The starting design is a 64-residue minibinder that lays two helices against its target, a tail assembly chaperone.

Target sequence: MVEIIDLSTLSPTPVIVKIGNGEEIEEIDLTIVPARGTLLLSEATQRHGGWEKIPDDEMIPAIAAICGQANPKITAEWLETKLTRPQLAGLTQVVLAQAFRRWGDKKDDNEQEPSEKNR

Starting binder: SWTKREVRLNVNLKESMIGSPSVSRRIKRQMLEQVTENADEIMRVLGLSEGEMEEMLRKMREKI

The two are predicted to dock like this:
């Protein structure tokens, strides 16, 4: 007898960003964003007085580092040359929204994850 | 677990995005939900009373 234990119900809801123009469209899986990279963006947001006020030379490398882990084609150059400003701003908002999705220790009751059951 | 500084930075970021007119309402509600889901941890780490936490959430909701 084979016993299958399905843990897929514990997986977070996927967040996939499709972004780009023309034939330069990419998909970026932002389901789980490392907290370390997004802490640096939070510090920059506070230092500059708003996430919109972060200079490009600071913001773009940080977004590229985070997104590049999921899709290596997403480099700082790609972000600078292939996206409109509203697209870059939209991607940044998604990255920040996925940052700190779960900040503390996970609850011990996996079936009661508030964000997955109550969202 | 998160330090006091890290929790404060996270809350400040979410407040900044919720208060921004360029952030969509869907994302603002995501941010509020994340703060709400972590309210016990935020109170514990920052030393907030339940009343202080309720006021923070009210102010965020008001801006959505």
């Amino acid at each position: 007898m084979v016993e299958i234990i399905d843990l897929s119900t514990l997986s977070p809801t996927p967040v996939i960003v499709k972004i780009g123009n023309g034939e330069e469209i990419e998909e970026i899986d932002l389901t789980i964003v490392p907290a370390r990279g997004t802490l640096l963006l939070s510090e920059a947001t506070q230092r500059h007085g708003g996430w919109e006020k972060i200079p490009d030379d600071e913001m773009i490398p940080a977004i590229a580092a985070i997104c590049g882990q999921a899709n290596p084609k997403i480099t700082a150059e790609w972000l600078e040359t292939k996206l409109t400003r509203p697209q870059l701003a939209g991607l940044t908002q998604v990255v920040l929204a996925q940052a700190f999705r779960r900040w503390g220790d996970k609850k011990d009751d996996n079936e009661q994850e508030p964000s997955e059951k109550n969202r | 677990s998160w330090t006091k500084r890290e929790v404060r930075l996270n809350v400040n970021l979410k407040e900044s995005m919720i208060g921004s007119p360029s952030v969509s309402r869907r994302i603002k509600r995501q941010m509020l939900e994340q703060v709400t889901e972590n309210a016990d941890e935020i109170m514990r780490v920052l030393g907030l009373s339940e009343g202080e936490m309720e006021e923070m959430l009210r102010k965020m909701r008001e801006k959505i």

The binder's first helix runs along target Leu39, Ser42, Leu96 and Phe100, its connecting loop meets target Trp51 and Glu52, and both helices touch target Trp103. All structures and outcomes here come from computation, and none from measurement. Mutations, and any residues not marked as the target's, belong to the binder. Each variant is made from the best design so far, called the parent sequence.

What do Trp2His, Met17Lys and Met31Leu mean for binding to the target?

Prediction: Reduced binding. In the parent sequence, Trp2 rests against target Ala35, Leu39, Phe100 and Trp103, while both methionines touch target Leu96. The variant cannot be placed reliably. A smaller ring at position 2 and a charge at 17 may spoil hydrophobic packing, but no mutation is tested alone.

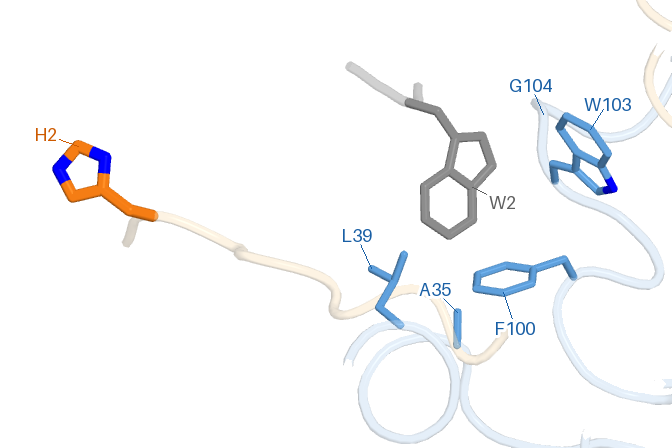
Trp2His overlaid on the parent pose near target Leu39, Phe100 and Trp103, with the old side chain gray, the new one orange and target residues blue. Here and below, any dashes link polar atoms that lie close in one sampled model; the text goes by what most predictions agree on, which may be fewer bonds.

Could Glu6Arg, Val11Asn, Lys14Glu and Met31Asp weaken the interaction?

Prediction: Yes, they likely weaken it. Val11 originally touches target Trp103, and Met31 covers target Leu96 and Ala97. The new contacts are uncertain, but asparagine and aspartate are costly to remove from water and probably suit these nonpolar surfaces poorly. The two charge reversals may also contribute.

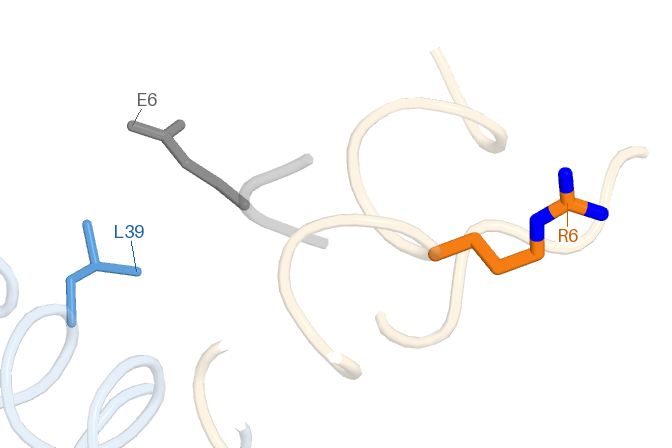
Glu6Arg overlaid on the parent pose beside target Leu39.

Following Asn10Met, how does the binder compare with the parent sequence?

Prediction: It binds better. Both residues lie against target Phe100 and Trp103, but methionine's flexible, nonpolar chain probably fits those aromatic rings better than a polar amide. Elsewhere, Gln30 gains a hydrogen bond to target Gln98. Asn10Met is carried forward.

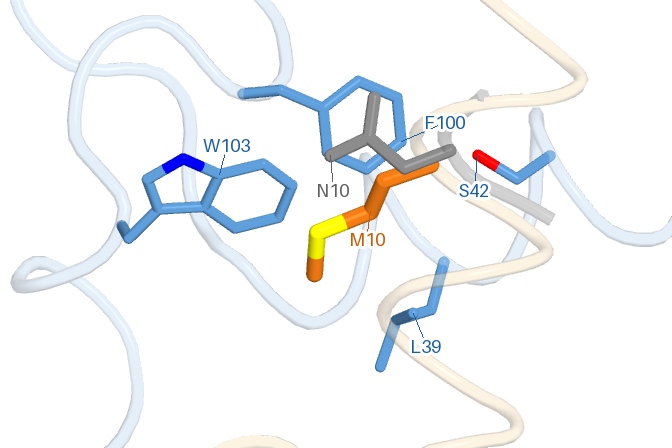
Asn10Met among target Leu39, Ser42, Phe100 and Trp103.

Should the combination of Leu9Phe, Leu13Phe, Lys14Asn and Ile42Ser be avoided?

Prediction: Yes, binding drops. Both leucines sit against the target helix around Ser42, and Ile42 touches target Trp103. No dependable pose emerges for the variant. The rigid rings may crowd that helix, while serine would offer the target's tryptophan less nonpolar surface.

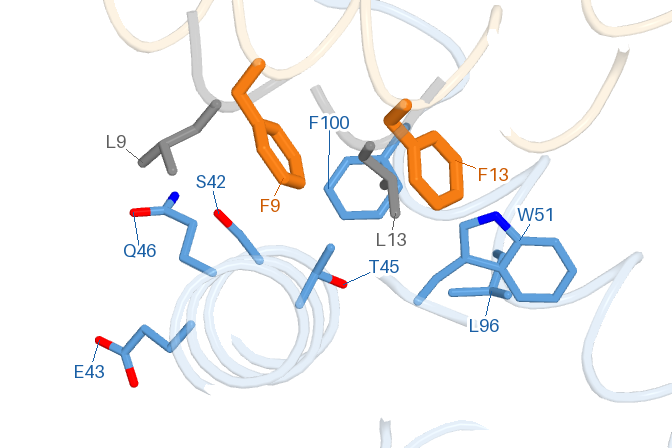
Leu9Phe and Leu13Phe near target Ser42, Gln46, Leu96 and Phe100.

Do Ser22Pro, Ile27Val, Asn38Val and Ile42Phe affect binding?

Prediction: They seem to: binding weakens greatly. In the parent sequence, Ser22 hydrogen-bonds to target Glu52 and Gln93, and Asn38 to target Trp103. Proline and valine side chains cannot form such bonds, which may matter, although the variant's placement is too uncertain to tell.

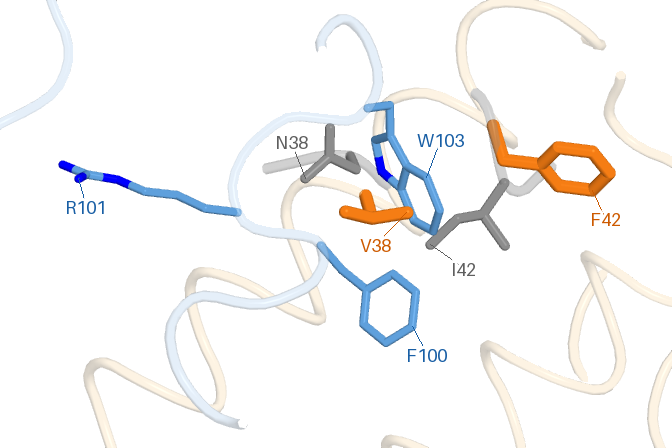
Asn38Val and Ile42Phe overlaid on the parent pose near target Phe100, Arg101 and Trp103.

What is the binding consequence of Leu13Asp, Lys14Met and Val23Glu?

Prediction: Greatly reduced binding. Leu13 normally nestles against target Ser42, Thr45 and Leu96, and Val23 against target Trp51. The variant has no reliable pose, plausibly because both packing sites receive negative charges. The effect of Lys14Met cannot be separated from theirs.

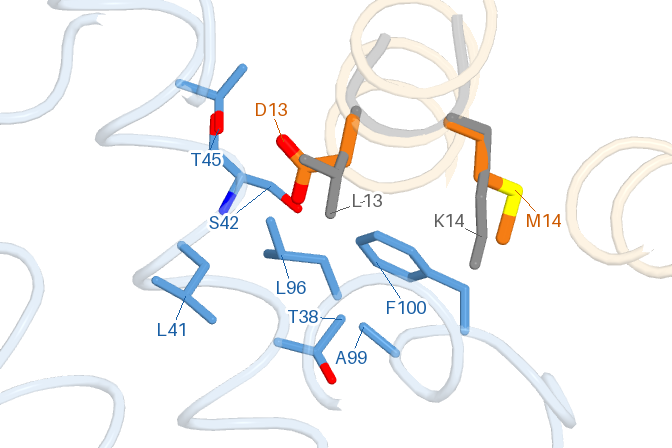
Leu13Asp and Lys14Met overlaid on the parent pose near target Ser42, Leu96 and Phe100.

Could Arg5Gln, Asn12Tyr, Leu13Arg and Asn38Gln weaken the interaction?

Prediction: Yes, they likely weaken it sharply. The new arrangement is unresolved, but glutamine cannot keep Arg5's salt bridge with target Glu43. Arginine at 13 would also bring a long, charged side chain to the spot where leucine meets target Leu96.

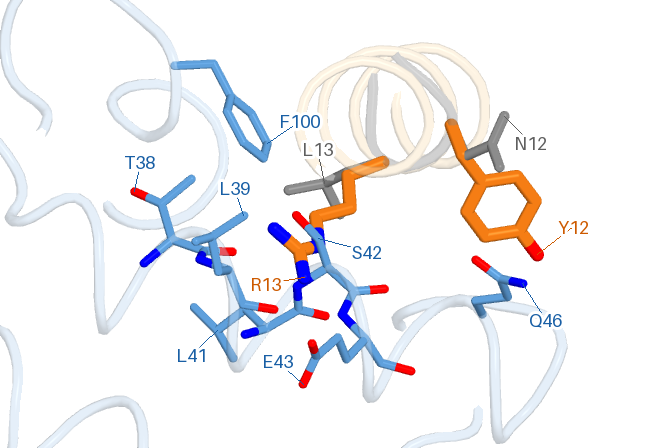
Leu13Arg and Asn12Tyr overlaid on the parent pose near target Ser42, Gln46 and Phe100.

After Val7Glu, how does binding compare with that of the parent sequence?

Prediction: It is far weaker. Val7 lies against target Trp103, and this mutation alone leaves the binder without a trustworthy pose. The likely reason is that a carboxylate is a poor substitute for a small hydrophobic group beside the indole ring.

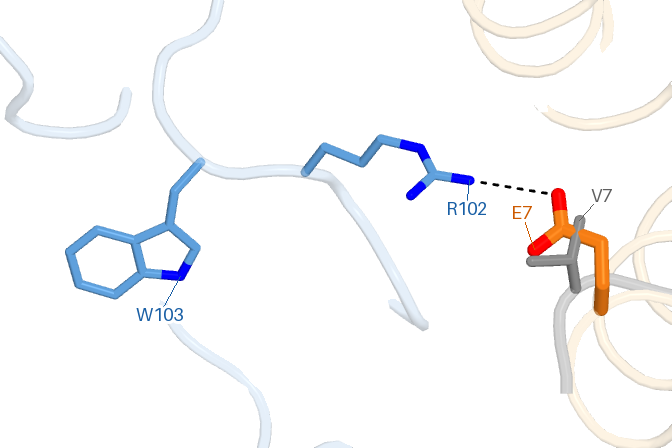
Val7Glu beside target Arg102 and Trp103.

Should Met10Ile, Leu13Pro and Gln30Met together be avoided?

Prediction: Yes, binding drops steeply. The mutations replace Met10 against target Phe100 and Trp103, Leu13 against target Leu96, and the amide that bonds to target Gln98. What forms instead is unclear. Proline is a plausible culprit, since it lacks the backbone hydrogen needed in the middle of a helix.

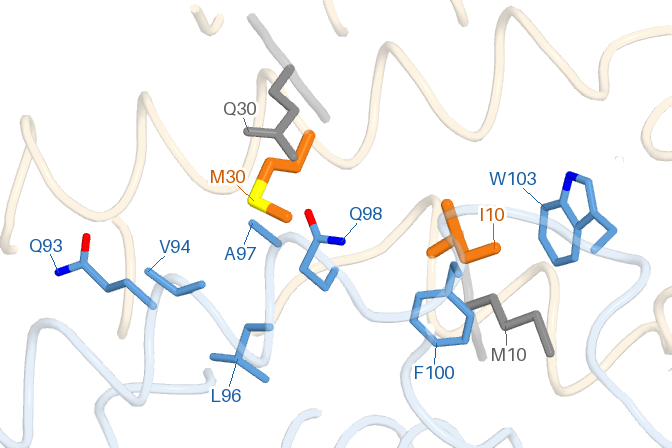
Met10Ile and Gln30Met overlaid on the parent pose near target Gln98, Phe100 and Trp103.

Do Ser1His, Trp2Ile, Leu9Thr and Ser20Asn change how the binder binds?

Prediction: They seem to: binding weakens. In the parent sequence, Trp2 spans target Ala35, Leu39, Trp103 and Lys106, Leu9 meets target Ser42, Glu43 and Gln46, and Ser20 bonds to target Trp51 and Glu52. Smaller residues at 2 and 9 may cover less surface, though there is no firm pose to confirm it.

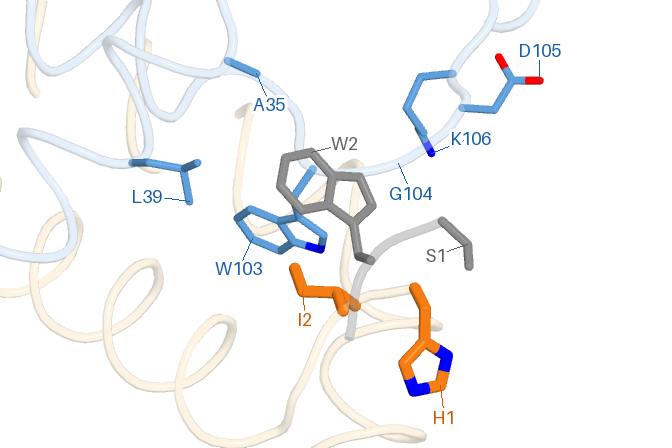
Trp2Ile and Ser1His near target Ala35, Leu39, Trp103 and Lys106.

What do Lys14Met, Met31Leu and Glu37Arg mean for binding?

Prediction: Greatly enhanced binding. Lys14 touches target Phe100 and hydrogen-bonds to the target backbone at Ala97 and Ala99; methionine gives up those bonds and lies against both target Phe100 and Trp103. Position 31 shifts from target Leu96 and Ala97 to target Phe100, while position 37 has no lasting contact before or after. Leu13 also reaches target Trp51.

Fuller hydrophobic cover of the aromatic rings may outweigh the lost hydrogen bonds, including those from Gln30 and Gln34. Lys14Met and Met31Leu each appeared earlier in a losing variant, so a combination says little about any one member. All three mutations join the parent sequence.

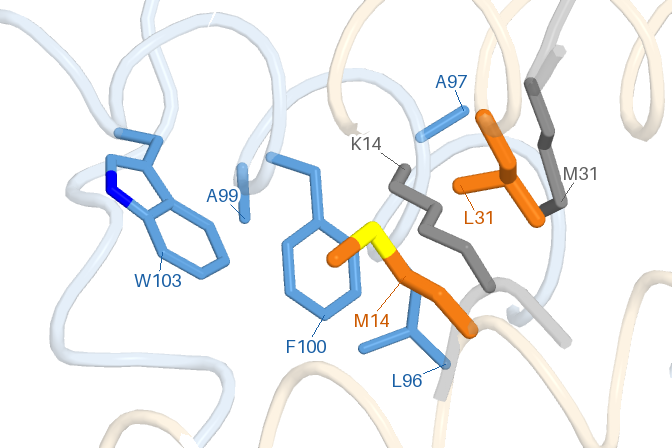
Lys14Met and Met31Leu near target Leu96, Ala97, Phe100 and Trp103.

Could Glu6Arg alone weaken the interaction?

Prediction: Yes, it likely weakens it greatly. Glu6 forms a salt bridge with target Arg36. Arginine keeps the contact with target Leu39 but loses that bridge, probably replacing attraction with repulsion. Hydrogen bonds from Trp2 and Glu41 to target Trp103 also disappear.

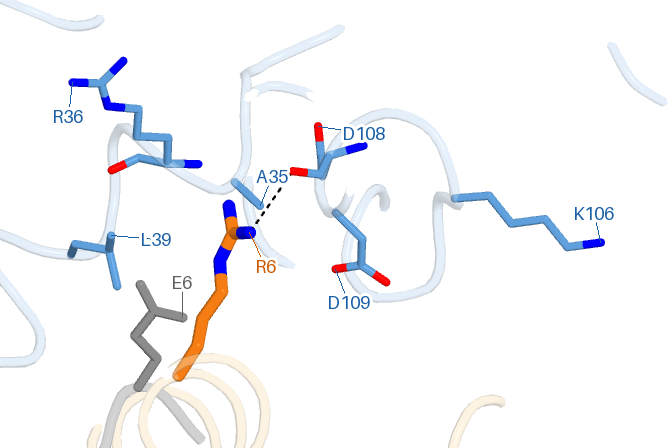
Glu6Arg near target Ala35, Arg36 and Leu39.

Following Trp2Tyr, Leu31Gly and Arg44Lys, how does the binder compare with the parent sequence?

Prediction: It binds far worse. Tyrosine still touches target Ala35 and Trp103, without tryptophan's hydrogen bond to the target backbone. Glycine loses Leu31's contact with target Phe100 and may destabilise the second helix, making it the likelier cause. Position 44 has no stable contact either way.

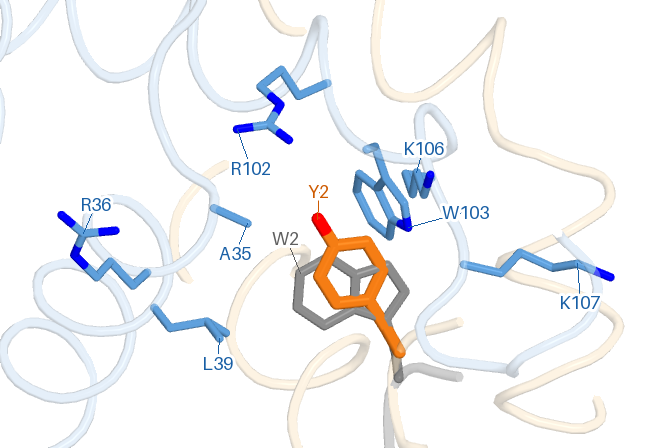
Trp2Tyr near target Ala35, Arg36 and Trp103.

Should the combination of Ser1Val, Ser16Asn and Ser20Ala be avoided?

Prediction: Yes, binding drops. Asn16 preserves serine's bond to the backbone of target Trp51 and adds contacts with target Thr45 and Gly50. Ala20 touches target Glu52 but lacks the hydroxyl that bonded to it, a loss that may outweigh those gains. Position 1 loses only a glancing contact.

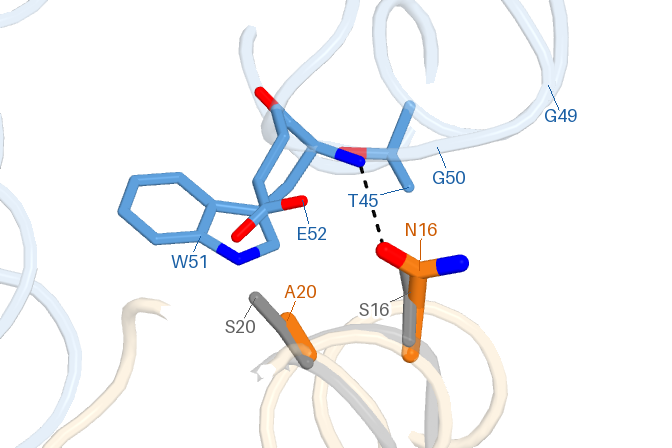
Ser16Asn and Ser20Ala near target Thr45, Gly50, Trp51 and Glu52.

Do Met14Ala, Ser24Ala, Gln34Val and Arg44Gln affect binding?

Prediction: They seem to: binding weakens sharply. Ala14 still meets target Phe100 but no longer reaches target Trp103, and Glu41 loses its bond to that tryptophan. Val34 gains contact with it, and Ala24 retains a backbone bond to target Gln93. Shortening Met14 is a plausible cause, though it is not isolated.

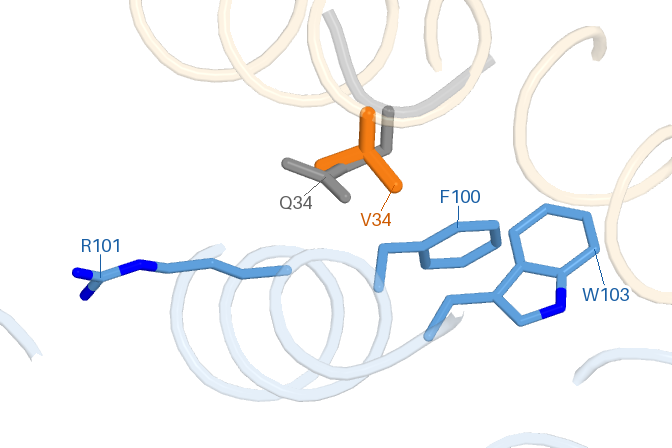
Gln34Val beside target Phe100, Arg101 and Trp103.

What is the binding consequence of Trp2Phe, Pro21Ser, Ser24Pro and Gln34Ala?

Prediction: Enhanced binding. Phe2 keeps target Ala35 and Trp103 as partners and adds target Arg36, but loses the hydrogen bond to the target backbone. Pro24 gives up a bond to target Gln93, Ala34 retains only target Phe100, and position 21 still just grazes target Glu52.

Elsewhere, Ser1 bonds to target Arg36, and Gln30 and Leu31 settle against target Ala97. These gains may offset the losses, but the contacts do not clearly explain the result. All four mutations are carried forward.

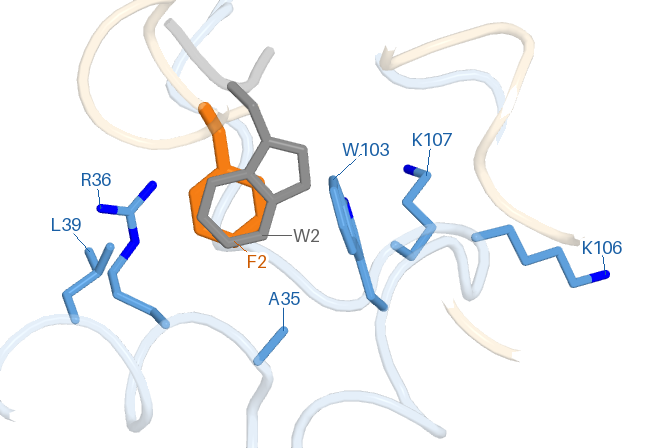
Trp2Phe near target Ala35, Arg36 and Trp103.

Could Leu9Lys, Met17Tyr, Leu31Phe and Arg37Glu weaken the interaction?

Prediction: Yes, they likely weaken it greatly. In this parent sequence, Arg37 bonds to the target backbone at Arg101 and Trp103 and pairs with target Asp105. Glutamate trades all that for a salt bridge with target Arg101. Lys9 loses touch with target Ser42, and Arg5's bridge to target Glu43 breaks. Tyr17 keeps methionine's partners, while Phe31 exchanges target Ala97 for Leu96. Lost polar links and bulkier rings may both contribute, and the parent sequence stays.

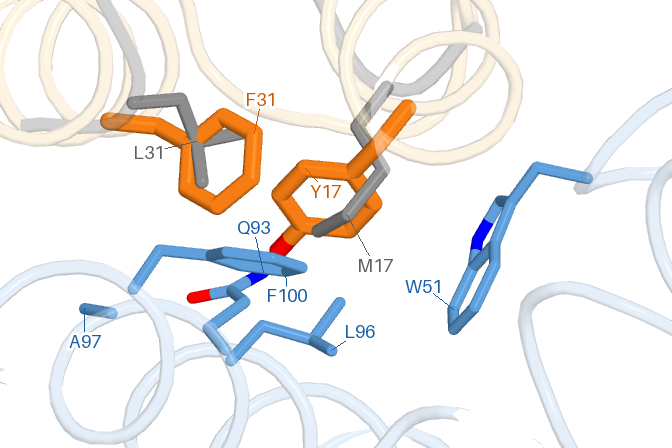
Met17Tyr and Leu31Phe near target Trp51, Gln93, Leu96 and Phe100.

Which design comes out best overall?

It carries Trp2Phe, Asn10Met, Lys14Met, Pro21Ser, Ser24Pro, Met31Leu, Gln34Ala and Glu37Arg. Its interface is confidently modelled, and it is predicted to bind far better than the starting design.

Final binder: SFTKREVRLMVNLMESMIGSSSVPRRIKRQLLEAVTRNADEIMRVLGLSEGEMEEMLRKMREKI

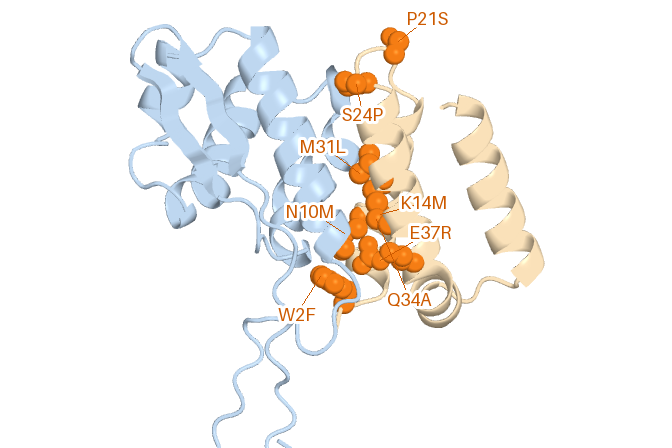
The final complex, with the target pale blue, the binder pale orange and side chains that differ from the start as orange spheres.

What does this target want from a binder?

The predictions favor hydrophobic cover for target Phe100 and Trp103, supplied by Phe2, Val7, Met10, Met14, Leu31 and Ile42. Single mutations support methionine over asparagine at 10 and valine over glutamate at 7; the other preferences are inferred from combinations. Nonpolar Leu9, Leu13 and Met17 extend the packing toward target Ser42, Trp51 and Leu96.

Around this core, the predictions favor complementary charges: Glu6 for target Arg36 most clearly, then Arg5 for target Glu43 and Arg37 for target Asp105. Serines at 16, 20 and 22 hydrogen-bond to target Trp51 or Glu52, while Asn38 and Glu41 do so at target Trp103.

They disfavor glutamate at 7 and arginine at 6. With less certainty, they also argue against charges in the hydrophobic face, proline at 13, and very small side chains at 14 or 31.